The starting design is a 72-residue, three-helix minibinder against the UPF0291 protein SG0102_14730 from Bacillota. Every structure here, and every gain, loss or tie, is a computational estimate rather than a measurement.

Target sequence: MANEMEQLIAEINALAHKSKEVGLTDEEKERQQALRAKYIEIFKGNLRSQLENIRVVDPNGNDITPRRKHKKVN

Starting binder: QHLKDFISVLKSTGDSSEEVMSEFSSIMKDNLKDFDEIYDEKSNKKAYKLAKKILKKRSKEDKKELKKLLNQ

Predicted complex (target, then binder):
């Protein structure tokens, strides 16, 4: 299965193609903007996921990655 | 490659090159703020600052590459 991002890009491209040929209805323009917003949210979520996987190791081999604030208060 | 997709999506939905760059810059600023929300500086200040410095460097490199792609 293609990932969610690839599916989203494909839908955006289809609407862009239709827009050039025949134009979009008001409903299709609203969908286009919703898909753009969703793409951006997924893009930002991927960046946050990368942050959550950062590791820092000291010379002794210990993981000294700063403690996450995750779901616990300091 | 991911930057080319970012440009393509935003331009195909109506953004100018300037708006693409502005949106990317805002996303990068938010990503740096996310780092502060995710990690506790008190646990190890040196490691925290080092990781954040590396993140800032990568963000600057990505912005530079995006600008290069937009000028093509």

The binder's first two helices lay Phe6, Val9, Leu10, Phe24 and Ile27 against a hydrophobic patch around target Tyr39, Ile40 and Phe43. Acidic binder residues pair with target Arg36 and Arg48, while the end of helix 2 and the following loop run alongside target Pro66 to Lys69. This design is the first parent sequence, and a candidate's substitutions carry forward only if it outperforms its parent.

## Candidate 1

Q: If we swap in Glu37 to Gln and Asn44 to Phe, is the binder predicted to hold the target differently?

A: Yes, far more weakly, with no reliable pose. Gln37 removes the charge that paired with target Arg48, and Phe44 adds bulk to a loop position that only grazed target Ile64. Either could be responsible.

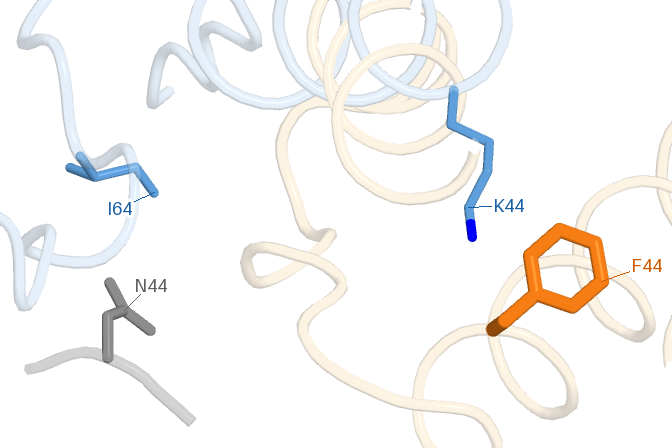
Asn44 to Phe, overlaid on the parent's pose near target Lys44 and Ile64, with the old side chain gray, the new orange and target residues blue. In every panel, a dashed line is a polar contact in that particular model; a bond that most other predictions lack is treated as absent in the text.

## Candidate 2

Q: In the model, do Asn31 to Met and Ser43 to Gly tighten or loosen the complex?

A: Neither. Met31 only brushes target Leu51, where Asn lay against target Leu47 and Leu51, and Gly43 loses most contact with target Arg67. A new hydrogen bond from binder Tyr39 to the backbone of target Glu52 may compensate.

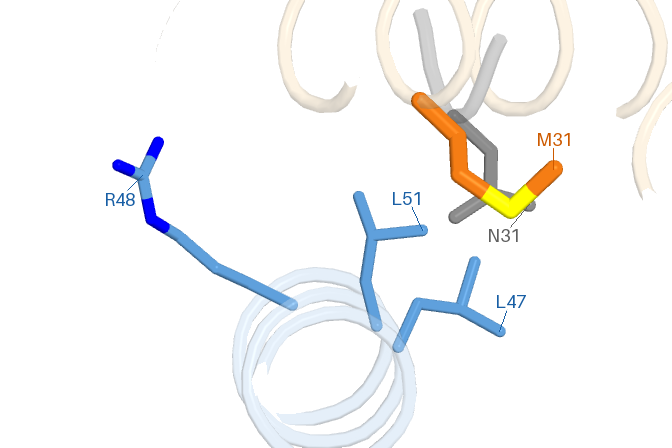
Asn31 to Met beside target Leu47, Arg48 and Leu51.

## Candidate 3

Q: How do Ile27 to Val and Tyr39 to Phe look for binding?

A: Promising: predicted binding improves, and this becomes the parent sequence. Val27 still meets target Phe43 and Lys44. Phe39 gives up a hydrogen bond to the backbone of target Leu51 but adds nonpolar contact with target Ile54. Elsewhere, binder Glu23 gains a salt bridge to target Arg36. Neither substitution can be credited alone.

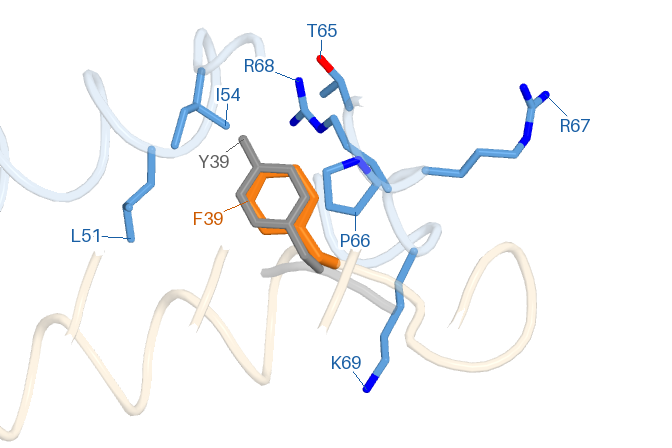
Tyr39 to Phe among target Leu51, Ile54, Pro66 and Arg68.

## Candidate 4

Q: With Ser12 to Ala and Asp40 to Lys, does the predicted hold change?

A: Yes, it falls sharply, and no convincing pose emerges. Ser12 hardly met the target, whereas Asp40 made a backbone hydrogen bond with target Arg67 and lay against target Lys69. A positive charge between those basic residues is the likelier problem.

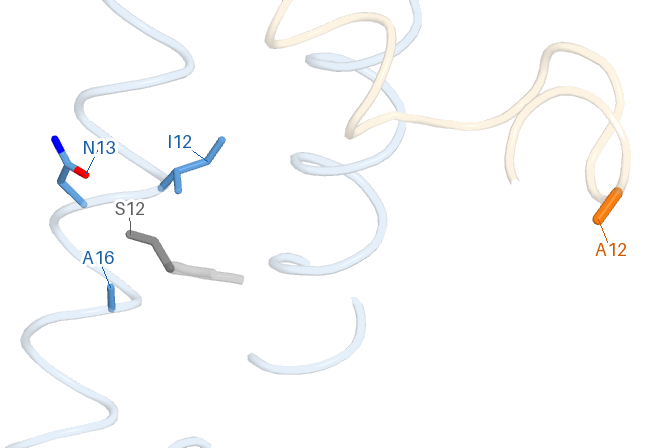
Ser12 to Ala, overlaid on the parent's pose near target Ile12, Asn13 and Ala16.

## Candidate 5

Q: Do Phe24 to Glu and Asp34 to Glu tighten or loosen the modelled complex?

A: They loosen it greatly, leaving the pose uncertain. Glu24 puts a charge where a ring met target Phe43, which is probably costly. Glu34 also lengthens the side chain that paired with target Arg48.

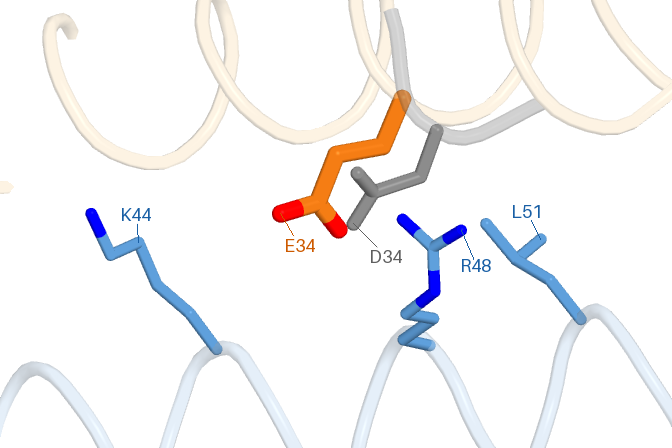
Asp34 to Glu near target Lys44, Arg48 and Leu51.

## Candidate 6

Q: How do His2 to Pro and Glu37 to Asp look for binding?

A: Favorable: computed binding improves, and both join the parent sequence. Position 2 still only grazes target Phe43, and Asp37 keeps the salt bridge to target Arg48, so the contacts do not explain the gain.

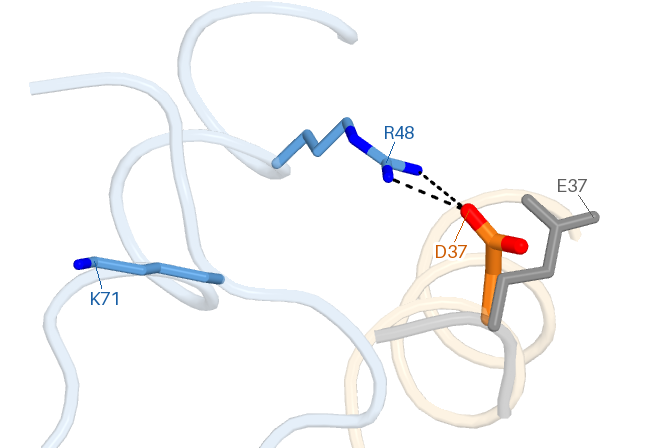
Glu37 to Asp near target Arg48 and Lys71.

## Candidate 7

Q: If we introduce Ser12 to Ala and Lys67 to Glu, is the expected hold any different?

A: Not really. Ala12 stays at the interface's edge, and binder position 67 makes no lasting contact either way. Tolerance of Ala12 here points toward Lys40 as the trouble in candidate 4.

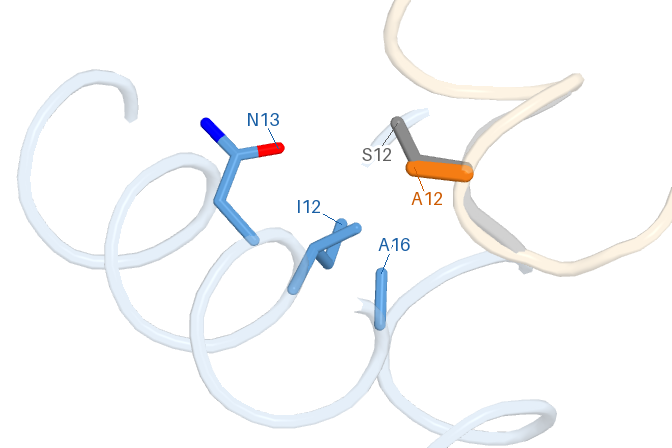
Ser12 to Ala beside target Ile12, Asn13 and Ala16.

## Candidate 8

Q: In the model, do Asn31 to Gln and Phe39 to Pro tighten or loosen the complex?

A: They loosen it severely, and the binder shifts. Pro39 loses the ring's contacts with target Ile54, Pro66 and Arg68, and its rigidity may distort the loop. Gln31 meanwhile trades target Leu51 for target Lys44.

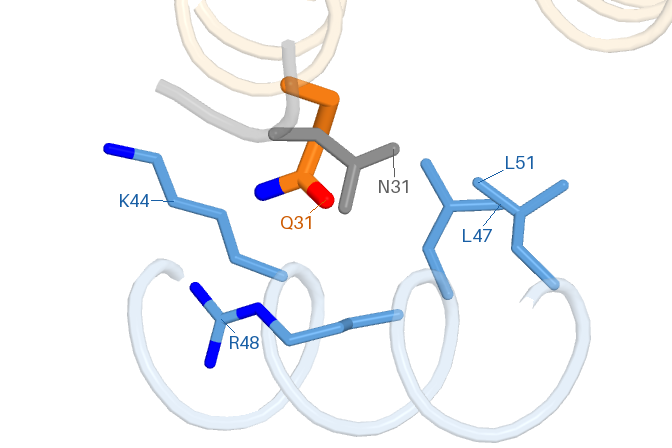
Asn31 to Gln among target Lys44, Leu47, Arg48 and Leu51.

## Candidate 9

Q: How do Phe39 to Tyr and Leu50 to His look for binding?

A: Unremarkable, with predicted binding unchanged. Tyr39 keeps the ring's contacts and regains its hydrogen bond to the backbone of target Leu51, while His50 in helix 3 only skims the target. Either aromatic ring appears to serve at position 39.

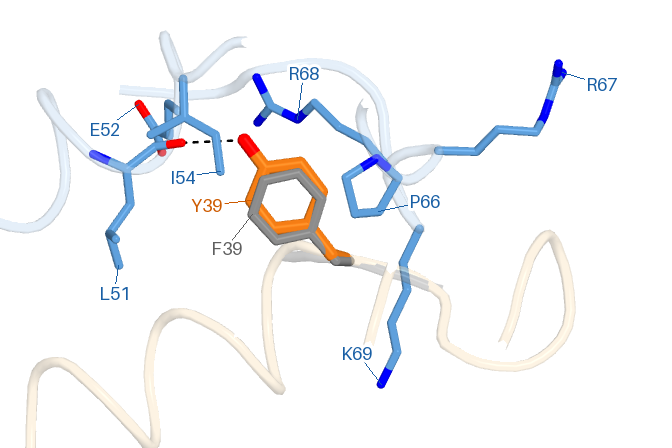
Phe39 to Tyr among target Leu51, Ile54, Pro66 and Arg68.

## Candidate 10

Q: With Asn31 to Thr and Leu50 to Met, does the modelled binder hold on differently?

A: No, about as before. Thr31 keeps target Leu51 but loses target Leu47, while Met50 settles against target Ile64. These small changes may cancel, or may simply matter little.

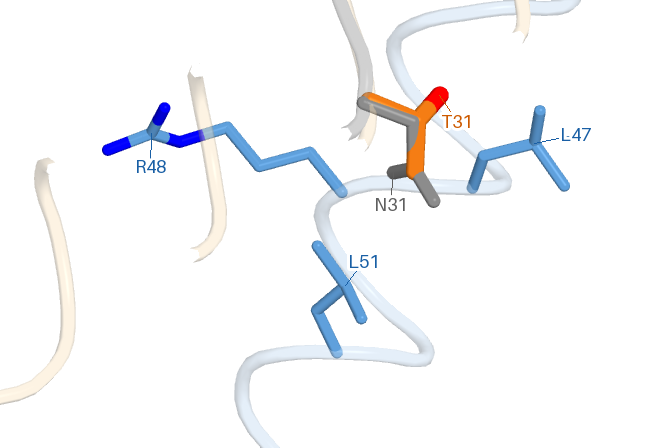
Asn31 to Thr beside target Leu47, Arg48 and Leu51.

## Candidate 11

Q: Do Phe6 to Tyr and Ser43 to Arg tighten or loosen the computed complex?

A: Neither. Tyr6 keeps target Phe43 and adds target Tyr39. However, Arg43 brings a like charge near target Arg67, and binder Asp37 loses its salt bridge, possibly offsetting the extra packing.

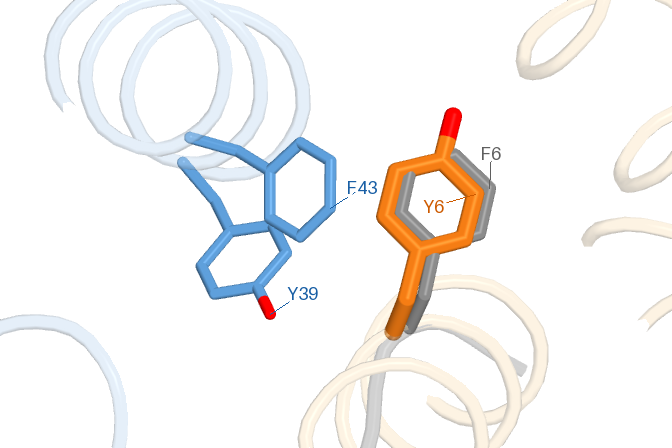
Phe6 to Tyr beside target Tyr39 and Phe43.

## Candidate 12

Q: How do Asp15 to Glu and Asp30 to Tyr look for binding?

A: Poor: predicted binding deteriorates. Glu15 preserves the salt bridge to target Arg36, but Tyr30 lies against target Lys44 without pairing with its charge. That loss is a plausible cause, though binder Leu10, Thr13 and Glu23 also shed contacts.

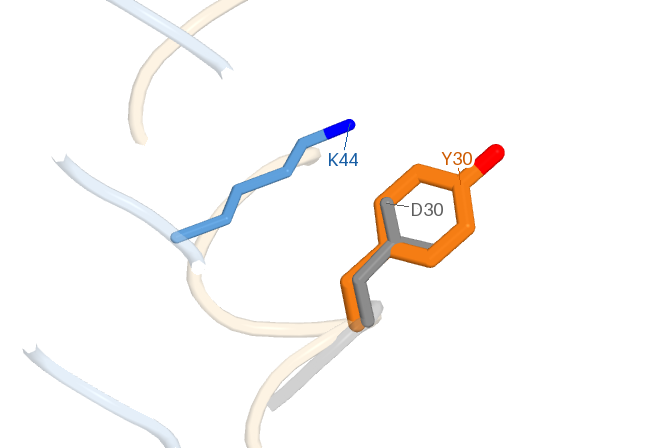
Asp30 to Tyr beside target Lys44.

## Candidate 13

Q: If we swap in Ile38 to Met and Phe39 to Asp, does the predicted grip change?

A: Yes, it weakens greatly. Ile38 touched target Arg48, Leu51, Glu52 and Arg68 and made a backbone hydrogen bond with target Lys69; Met38 retains only target Arg68. Asp39 finds no stable partner, probably because a small charged group suits the ring's largely nonpolar site badly.

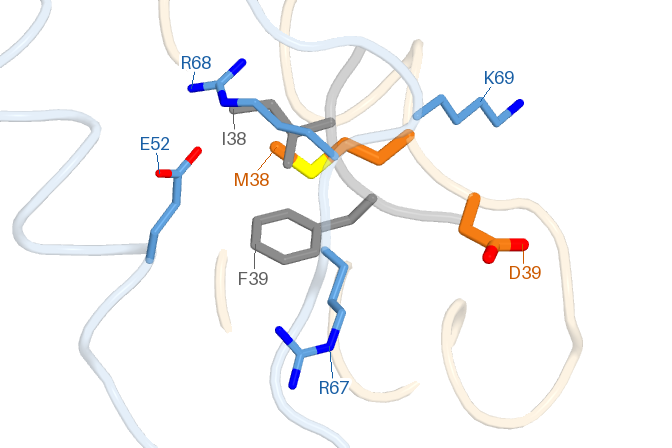
Ile38 to Met and Phe39 to Asp near target Glu52 and Arg67 to Lys69, with the parent overlaid on the new pose.

## Candidate 14

Q: In the model, do Thr13 to Val and Asp34 to Gln tighten or loosen the complex?

A: They loosen it drastically, and the binder moves. Val13 loses threonine's contacts with target Gln32, Gln33 and Arg36. Neutral Gln34 leaves target Arg48 and ends up near target Ile9 and Asn13. Two likely anchors go together, so their effects cannot be separated.

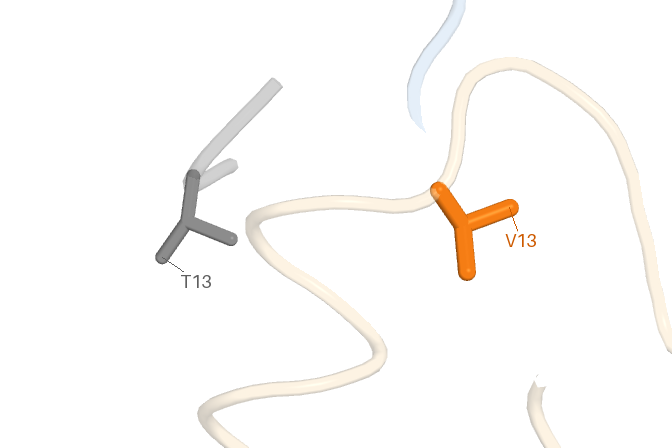
Thr13 to Val, with the parent overlaid on the new pose and no target residue near enough to draw.

## Candidate 15

Q: How do Asp34 to Glu and Ile38 to Gly look for binding?

A: Unfavorable: computed binding declines. Gly38 keeps the backbone hydrogen bond with target Lys69 but has no side chain to pack. Glu34 touches target Arg48 without forming the salt bridge, suggesting that length matters there as well as charge.

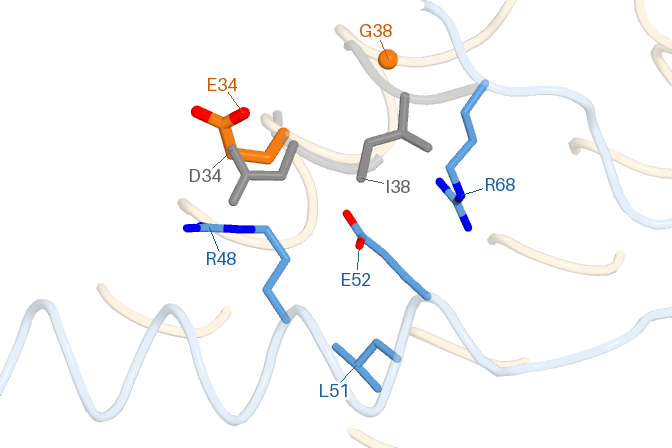
Ile38 to Gly and Asp34 to Glu near target Arg48, Leu51, Glu52 and Arg68.

## Candidate 16

Q: With Asp5 to Asn and Ser12 to Ala, is the binder expected to hold on differently?

A: Not really. Asn5, like Asp, only brushes target Tyr39, and Ala12 gains a hydrogen bond from its backbone to target Gln32 without evident benefit. Both positions seem peripheral.

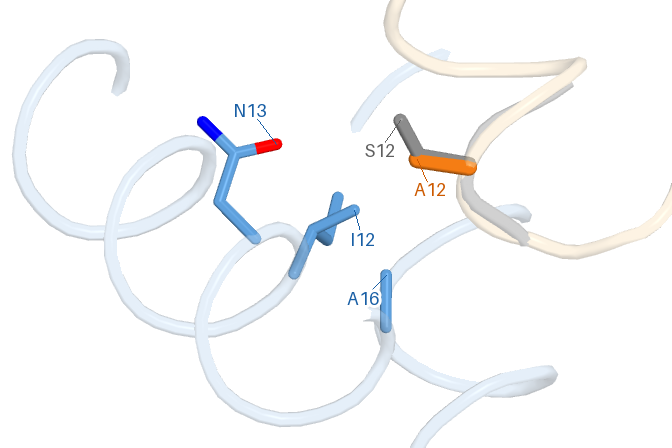
Ser12 to Ala near target Ile12, Asn13 and Ala16.

## Candidate 17

Q: Do Phe39 to Ile and Ser43 to Asp tighten or loosen the modelled complex?

A: They loosen it greatly, and no dependable pose remains. Branched Ile39 may be unable to replace a flat ring against target Ile54, Pro66 and Arg68. Asp43 would seem to complement target Arg67, but it cannot be cleared of blame.

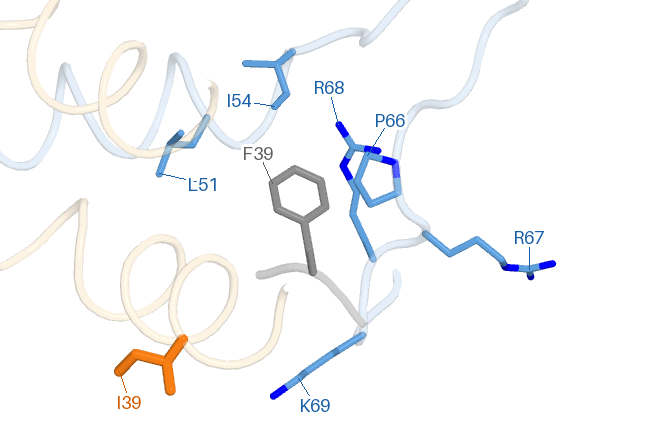
Phe39 to Ile, overlaid on the parent's pose near target Ile54, Pro66 and Arg68.

## What the target wants

The best design is candidate 6, which carries His2 to Pro, Ile27 to Val, Glu37 to Asp and Tyr39 to Phe. It is predicted to bind better than the start, through a confidently modelled interface.

Final binder: QPLKDFISVLKSTGDSSEEVMSEFSSVMKDNLKDFDDIFDEKSNKKAYKLAKKILKKRSKEDKKELKKLLNQ

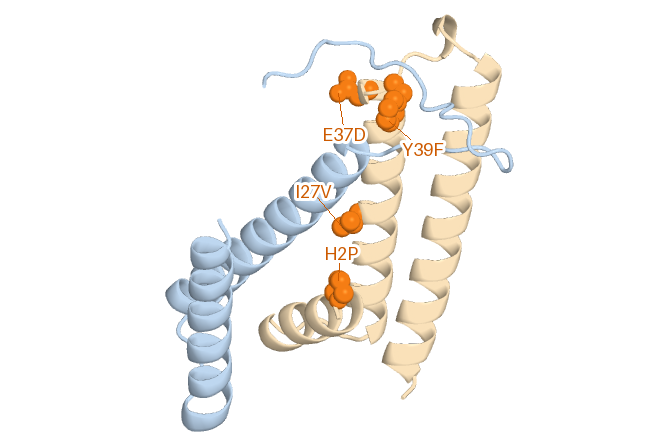
The final complex, with the target pale blue, the binder pale orange and the substituted side chains as orange spheres.

The predictions favor a nonpolar binder face, here Phe6, Val9, Leu10, Phe24 and Val27, over the patch around target Tyr39 and Phe43. Binder acids flank it: Asp15 and Glu23 meet target Arg36, Asp30 meets target Lys44, and Asp34 and Asp37 meet target Arg48. Thr13 appears worth keeping, as do Ile38 and an aromatic residue at 39, which pack where the binder's backbone pairs with target Arg67 and Lys69.

Binder positions 5, 12, 50 and 67 appear to tolerate the substitutions tried. Because substitutions come in pairs, the warnings are inferences: the predictions argue against a charge at 24, a positive charge at 40, losing Asp30 or Asp34, and giving up either Ile38 or the ring at 39.